The target was an anti-sigma factor antagonist from Pseudomonadales, or possibly one domain of it. Its binding site was a mostly helical surface, with hydrophobic side chains set among polar and charged ones.

Target sequence: MSVVTEVSPDGQKLTISIKGRFDFGRHQEFRESYERLNKKPESIVVDLKEATYLDSSALGMLLLLRDHAGGEDSDIRIVNSNSDVKKILAISNFDKLFDIYPKEEAGKDSSGEKDKPQAGHLQDKLHPGKA

Starting minibinder, 84 residues: SERERRLERDAEELRRIQRALFEDFRLEREGSPGARRRAQRRWVELMGRLADEAPELLMRVNAEYDRLIREYRAESERRERERQ

Folding the sequences together gives this model.
């Protein structure tokens, strides 16, 4: 399946995961991922970890999702984005409408804690891609 | 029909909004924040109607916009390479 949804048990958080191409061919699938819900979610995550292609049709689908979720009152985060997603959104001046999180979020805070020789500490080599 | 003509006008308006926002970006114009937000809200409204009632027409409008974006990105990359 190209569009996979997960809804929290209380219906307040929706996660939409895109696999492969996020283009107009996904339009119906994407729309159904949020229109068929019994309860309107409080927050939405669009996960692009497995997305391989995105164009301006996807931008439109994200904007329709935002409108459905309440426009300026919506809480939509786009996670695991790459530079293409950020550029498309910026070119259209839509980057400020979403909270966009790139793939490169390495564990940036592992500092501080190095007391015990108990293992865990030794190194935190989490190296996601860079933005 | 009258409905079909309205949808064609909606598509033309969306195309115009997309071009205007693209030109502002390309020319590095900030513009009025209020006007930009109104254009963005209108974009969303038109997309919603066209997606429901004329998806093939919407698809053509967005393909045109995607072409502008691709051409802009290719030109930007070429200029960056020439500076090196």
């Amino acid at each position: 399946m190209s569009v996979v949804t997960e809804v929290s048990p209380d219906g307040q958080k929706l996660t939409i995961s895109i696999k492969g191409r996020f283009d107009f061919g996904r339009h119906q699938e994407f729309r159904e991922s949020y229109e068929r819900l019994n309860k309107k979610p409080e927050s939405i995550v669009v996960d692009l970890k497995e997305a391989t292609y995105l164009d301006s049709s996807a931008l439109g689908m994200l904007l329709l999702l935002r409108d459905h979720a309440g426009g300026e009152d919506s809480d939509i985060r786009i996670v695991n984005s790459n530079s293409d997603v950020k550029k498309i959104l910026a070119i259209s001046n839509f980057d400020k409408l979403f909270d966009i999180y790139p793939k490169e979020e390495a564990g940036k805070d592992s500092s501080g804690e190095k007391d015990k020789p108990q293992a865990g500490h030794l190194q935190d080599k989490l190296h996601p891609g860079k933005a | 029909s009258e409905r079909e003509r309205r949808l064609e006008r909606d598509a033309e308006e969306l195309r115009r909004i997309q071009r205007a926002l693209f030109e502002d970006f390309r020319l590095e114009r900030e513009g009025s924040p209020g006007a930009r937000r109104r254009a963005q809200r209108r974009w969303v409204e038109l997309m919603g109607r066209l997606a429901d009632e004329a998806p093939e027409l919407l698809m053509r409008v967005n393909a045109e916009y995607d072409r502008l974006i691709r051409e802009y990105r290719a030109e930007s990359e070429r200029r960056e390479r020439e500076r090196q």

The binder's first helix lay against target Ala90 and Ile91, its second crossed target Leu59, Gly60, Leu63, Leu64 and Phe94, and its third ran from target Phe24 past Ser56 to Ile91. All structures and binding outcomes here were predicted by computer, not measured. Each variant carried one mutation and was compared with the current lead, initially the starting design.

## Glutamine in place of Tyr65

Glutamine in place of Tyr65, in the binder's third helix, was predicted to leave binding about the same. The tyrosine had rested against target Ser56 and Ser92 and hydrogen-bonded to the latter. Glutamine kept only the Ser56 contact, and hydrogen bonds from binder Gln40 to target Asn93 and from binder Asn62 to target Ser56 also disappeared. The contacts did not explain why these losses cost so little. The starting design remained the current lead.

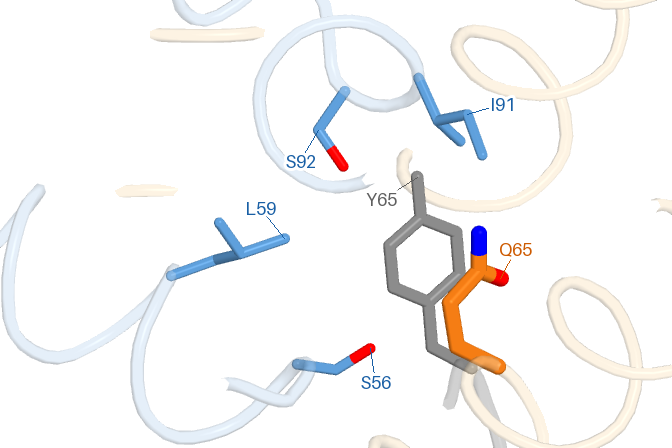
Glutamine (orange) in place of binder Tyr65 (gray), with target Ser56, Leu59, Ile91 and Ser92 in blue. Throughout, dashed lines are the polar contacts of just the one model drawn; some don't hold up in repeat predictions, and the text doesn't count them.

## Tryptophan in place of Phe25

The variant with tryptophan in place of Phe25, in the first helix, was expected to be a weaker binder. Phenylalanine had covered target Ala90 and Ile91. The larger indole ring may have fitted poorly there, but the variant could not be placed reliably on the target, so its contacts were unknown. Phe25 was kept.

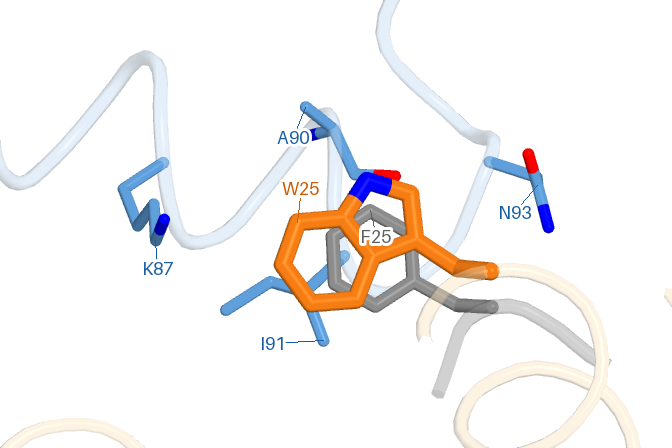
Tryptophan in place of binder Phe25, with target Lys87, Ala90, Ile91 and Asn93.

## Glutamine in place of Tyr72

Glutamine in place of Tyr72, in the third helix, was predicted to weaken binding. The tyrosine had leaned on target Ile91, and a smaller, polar amide would plausibly shield that hydrophobic side chain less well. No dependable structure of the new complex was available to check this, and the mutation was dropped.

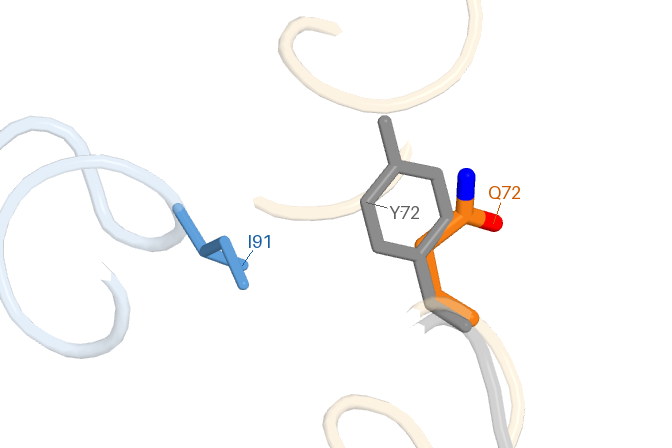
Glutamine in place of binder Tyr72, overlaid on the earlier design's pose beside target Ile91.

## Arginine in place of Asp66

With arginine in place of Asp66, also in the third helix, the design was expected to be a far weaker binder. Aspartate had hydrogen-bonded to the backbone of target Ser56 while sitting near the like charge of target Asp55. Charge alone would favor arginine, but its long side chain cannot accept a hydrogen bond as a carboxylate does. That may have mattered more, although the variant's binding geometry was uncertain. Asp66 stayed.

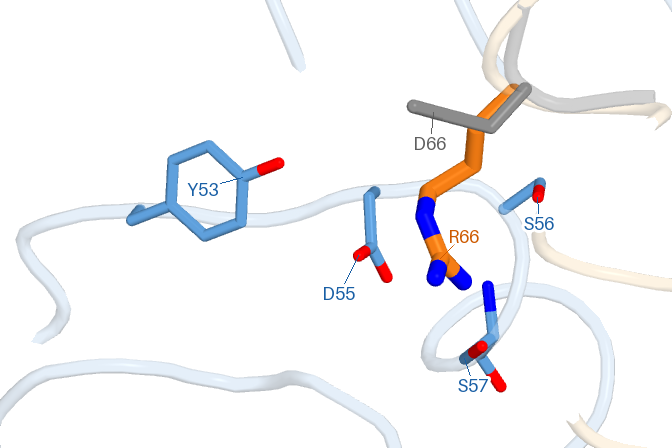
Arginine in place of binder Asp66, overlaid on the earlier design's pose with target Tyr53, Asp55, Ser56 and Ser57.

## Histidine in place of Gln40

Histidine in place of Gln40, in the second helix, was predicted to strengthen binding. Glutamine had touched target Phe94 and hydrogen-bonded to the backbone of target Asn93. Histidine bonded instead to the backbone of target Ser92 and lay against target Leu63, Asn93 and Leu97. Its flat ring probably helped by reaching further across this partly hydrophobic patch.

Elsewhere, binder Arg73 gained contact with target Lys87, while the salt bridge between binder Asp52 and target Arg31 was lost. The His40 variant became the current lead.

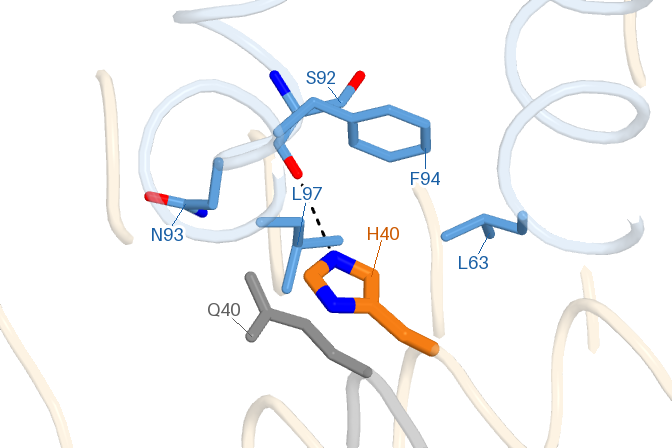
Histidine in place of binder Gln40, with target Leu63, Ser92, Asn93, Phe94 and Leu97.

## Phenylalanine in place of Met47

Phenylalanine in place of Met47, further along the second helix, was predicted to strengthen binding greatly. Methionine had lain over target Gly60, Met61 and Leu64. Phenylalanine preserved those contacts and extended to target Phe24 and Ser57, and the salt bridge from binder Asp52 to target Arg31 returned.

A glycine in a helix leaves a hollow among its larger neighbors. The broad, rigid ring probably filled the space above target Gly60 while meeting an aromatic partner in target Phe24. This variant, carrying His40 and Phe47, became the current lead.

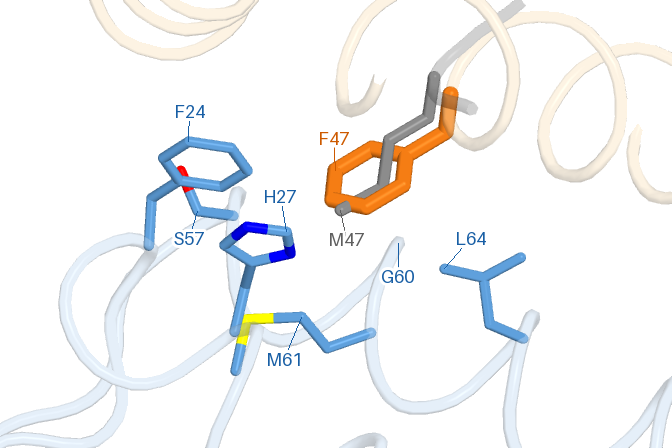
Phenylalanine in place of binder Met47, with target Phe24, His27, Ser57, Gly60, Met61 and Leu64.

## Methionine in place of His40

Methionine in place of His40 made little difference to predicted binding. The hydrogen bond to the backbone of target Ser92 was lost, but methionine stayed against target Asn93 and Leu97 and added Phe94. Binder Arg36 also reached target Lys96, while binder Trp43 parted from target Ser92. Nonpolar packing apparently could make up for the hydrogen bond at this position. The current lead retained His40.

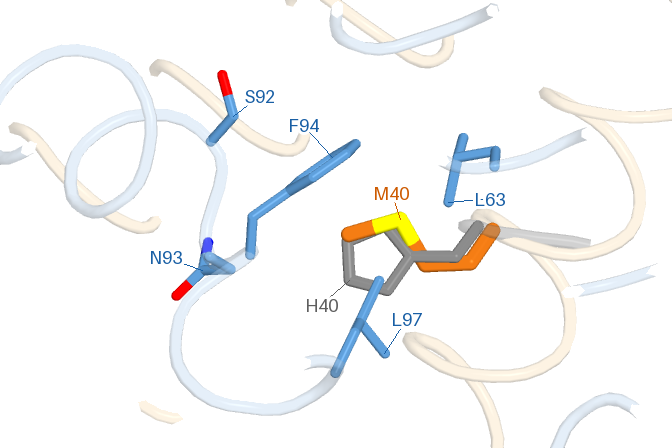
Methionine in place of binder His40, with target Leu63, Ser92, Asn93, Phe94 and Leu97.

## Leucine in place of Asp66

Leucine in place of Asp66 was predicted to weaken binding sharply. In the current lead, aspartate hydrogen-bonded to both the backbone and the side chain of target Ser56. Leucine could do neither and settled against target Asp55 and Ile88. New contacts elsewhere, including binder Tyr65 with target Leu59, did not compensate.

Arginine and leucine had each removed the like-charge pairing with target Asp55, and each fared much worse. This suggested that the bonds to target Ser56 outweighed any repulsion. Aspartate was retained.

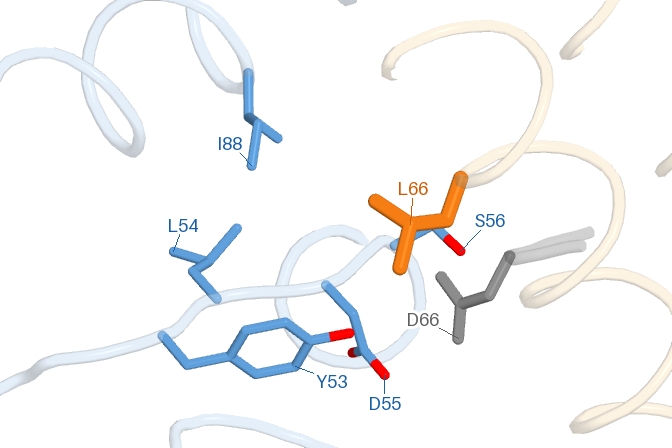
Leucine in place of binder Asp66, with target Tyr53, Leu54, Asp55, Ser56 and Ile88.

## Leucine in place of Phe47

The variant with leucine in place of Phe47 was expected to be a much weaker binder. Leucine still met target Gly60 and Leu64 but fell short of target Phe24, Ser57 and Met61. Binder Ala51 and Leu58 also lost touch with target Phe24, as did binder Val44 with target Leu64. Hydrophobicity alone seemed insufficient, and the ring appeared to support the packing around it. Phe47 stayed.

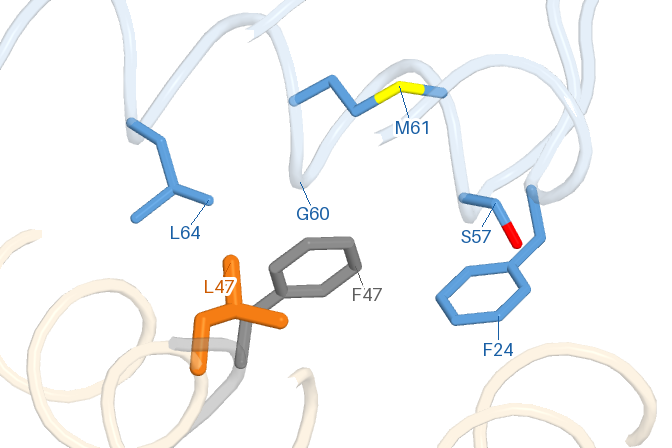
Leucine in place of binder Phe47, with target Phe24, Ser57, Gly60, Met61 and Leu64.

## Tyrosine in place of His40

With tyrosine in place of His40, binding was predicted to be essentially unchanged. Tyrosine kept the hydrogen bond to the backbone of target Ser92, added one to that of Asn93, and lay against target Leu63, Phe94 and Leu97. However, binder Arg36, Trp43 and Val44 lost their respective contacts with target Asn93, Ser92 and Leu64. The gains and losses may have canceled, and His40 was kept.

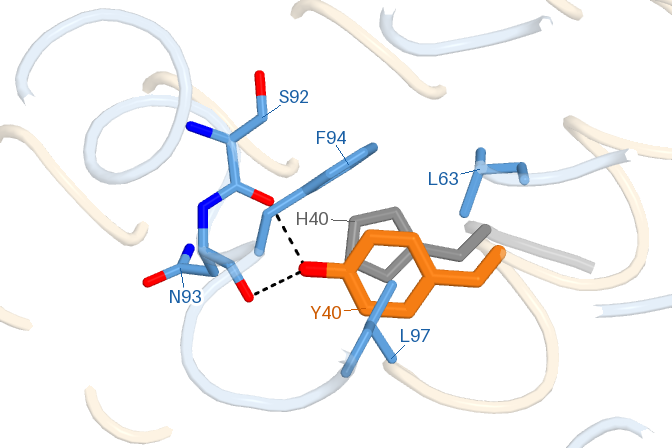
Tyrosine in place of binder His40, with target Leu63, Ser92, Asn93, Phe94 and Leu97.

## Isoleucine in place of Phe47

Isoleucine in place of Phe47 was predicted to weaken binding greatly. Like leucine, it reached only target Gly60 and Leu64, and the same contacts of binder Val44, Ala51 and Leu58 vanished. A new contact between binder Asp66 and target Asp55 did not offset this. Wherever its branch lay, a compact aliphatic side chain seemed unable to span the patch. The current lead was unchanged.

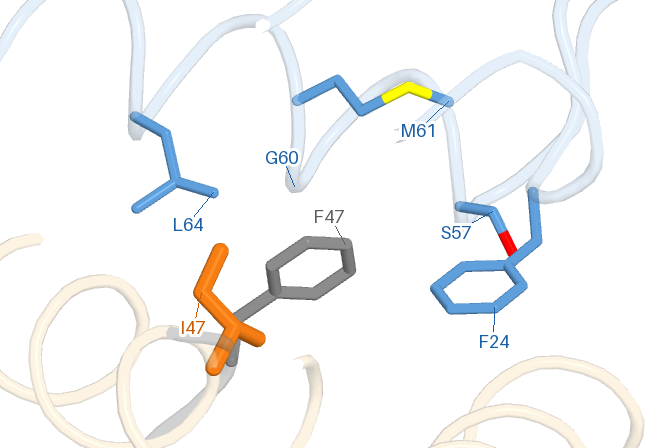
Isoleucine in place of binder Phe47, with target Phe24, Ser57, Gly60, Met61 and Leu64.

## Proline in place of Gly31

Proline in place of Gly31, in the loop between the first two helices, was expected to give a stronger binder. Glycine had made no lasting contact, and proline only grazed target Asn93, so direct packing explained little. Elsewhere, binder Arg36 gained contact with target Lys96, and binder Asp66 with target Asp55.

Glycine allows the backbone great freedom, whereas proline restricts it, so the mutation may have steadied the loop and its adjoining helices. Pro31 joined His40 and Phe47 in the current lead.

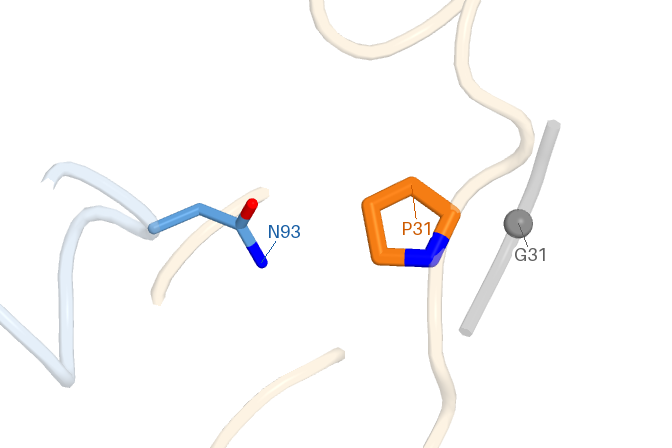
Proline in place of binder Gly31, with target Asn93.

## Lysine in place of Trp43

Lysine in place of Trp43, in the second helix, was predicted to weaken binding severely. Tryptophan had spread across target Leu59, Leu63, Ser92 and Phe94, of which lysine reached only Leu63. Neighboring binder His40 also lost its hydrogen bond to target Ser92 and its contact with target Asn93. A slender, charged side chain was probably a poor substitute for an indole on this largely nonpolar surface. Trp43 was retained.

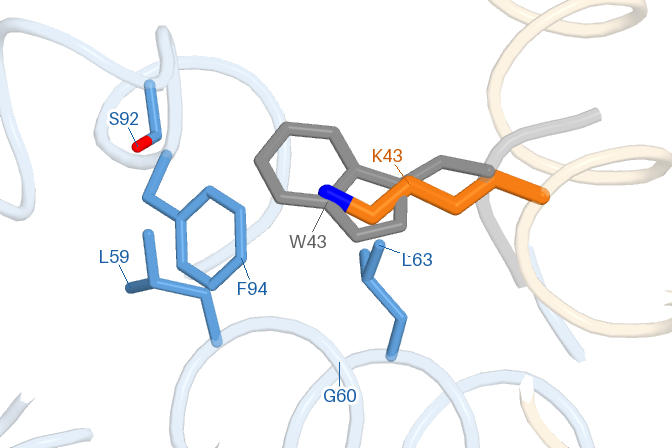
Lysine in place of binder Trp43, with target Leu59, Gly60, Leu63, Ser92 and Phe94.

## Phenylalanine in place of Asn62

The variant with phenylalanine in place of Asn62, in the third helix, was expected to be a far weaker binder. Asparagine had nestled against target Ser56 and hydrogen-bonded to target Ser57. Phenylalanine kept the main-chain bond to Ser56 and touched target Phe24 and Ser57, but gave up the side-chain bond. Binder Phe47 meanwhile exchanged its contact with target Ser57 for one with His27. The added ring may have crowded its neighbor and deprived the serine of a polar partner. Asn62 stayed.

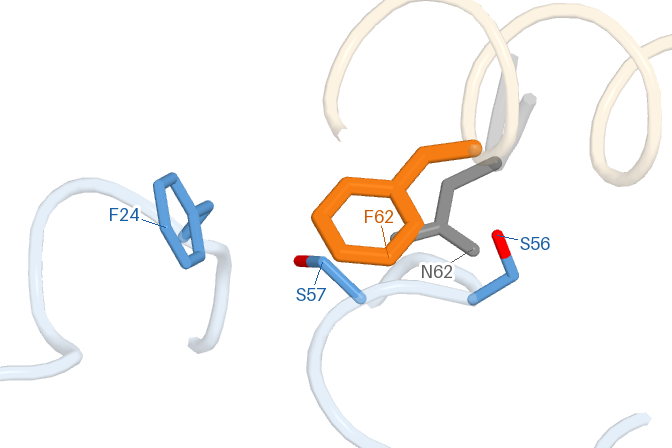
Phenylalanine in place of binder Asn62, with target Phe24, Ser56 and Ser57.

## Valine in place of Phe22

Valine in place of Phe22, in the first helix, left predicted binding much as it was. Both side chains contacted target Ile91, and in the variant binder Tyr65 also met target Leu59. A small hydrophobic residue apparently sufficed here, but it offered no clear advantage and was not carried forward.

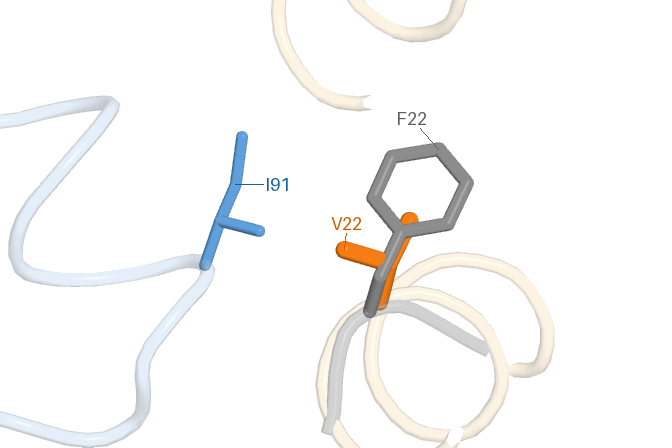
Valine in place of binder Phe22, with target Ile91.

## Tyrosine in place of Phe47

With tyrosine in place of Phe47, the design was expected to bind about as well as the current lead. The ring still covered target Phe24, Gly60, Met61 and Leu64, and it traded contact with target Ser57 for packing and a hydrogen bond with target His27. Binder Asn62 and Asp66 lost packing against target Ser56 and Asp55, respectively. The aromatic ring seemed to be what mattered, with no net benefit from the hydroxyl. Phe47 was kept.

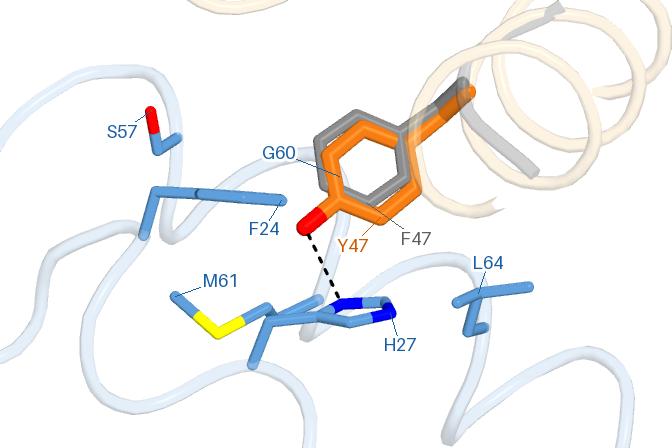
Tyrosine in place of binder Phe47, with target Phe24, His27, Ser57, Gly60, Met61 and Leu64.

## The final design and the target's preferences

The best design combined proline in place of Gly31, histidine in place of Gln40 and phenylalanine in place of Met47. It was predicted to bind far more strongly than the starting design.

Final sequence: SERERRLERDAEELRRIQRALFEDFRLEREPSPGARRRAHRRWVELFGRLADEAPELLMRVNAEYDRLIREYRAESERRERERQ

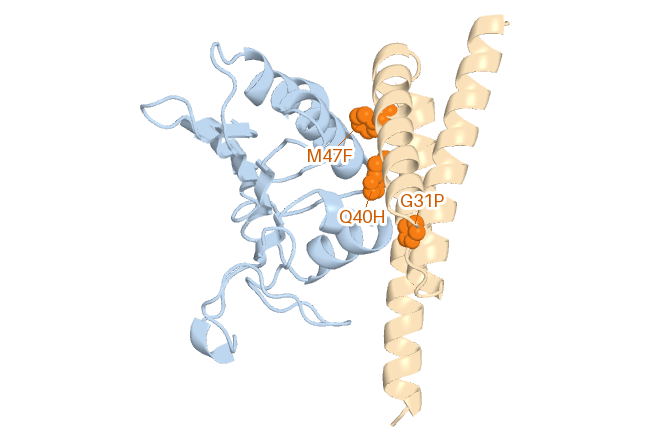
The final complex, with the target in pale blue, the binder in pale orange, and binder Pro31, His40 and Phe47 as orange spheres.

The predictions favored an aromatic core on the binder's second helix: tryptophan at position 43 over target Leu59, Leu63 and Phe94, and phenylalanine or tyrosine at 47, spanning target Gly60 and Phe24. Beside that core they favored short polar side chains, binder Asn62 and Asp66, hydrogen-bonded to target Ser56 and Ser57. At binder position 40, histidine, methionine and tyrosine all reached target Leu97 and served comparably, and proline was preferred to glycine at binder position 31.

Binder position 22 tolerated valine and 65 tolerated glutamine, whereas tryptophan at 25 and glutamine at 72 were disfavored. The mutations most to be avoided, by predicted binding, were leucine or isoleucine at 47, lysine at 43, and those that traded the hydrogen bonds of binder Asn62 or Asp66 for hydrophobic bulk or, at 66, a positive charge.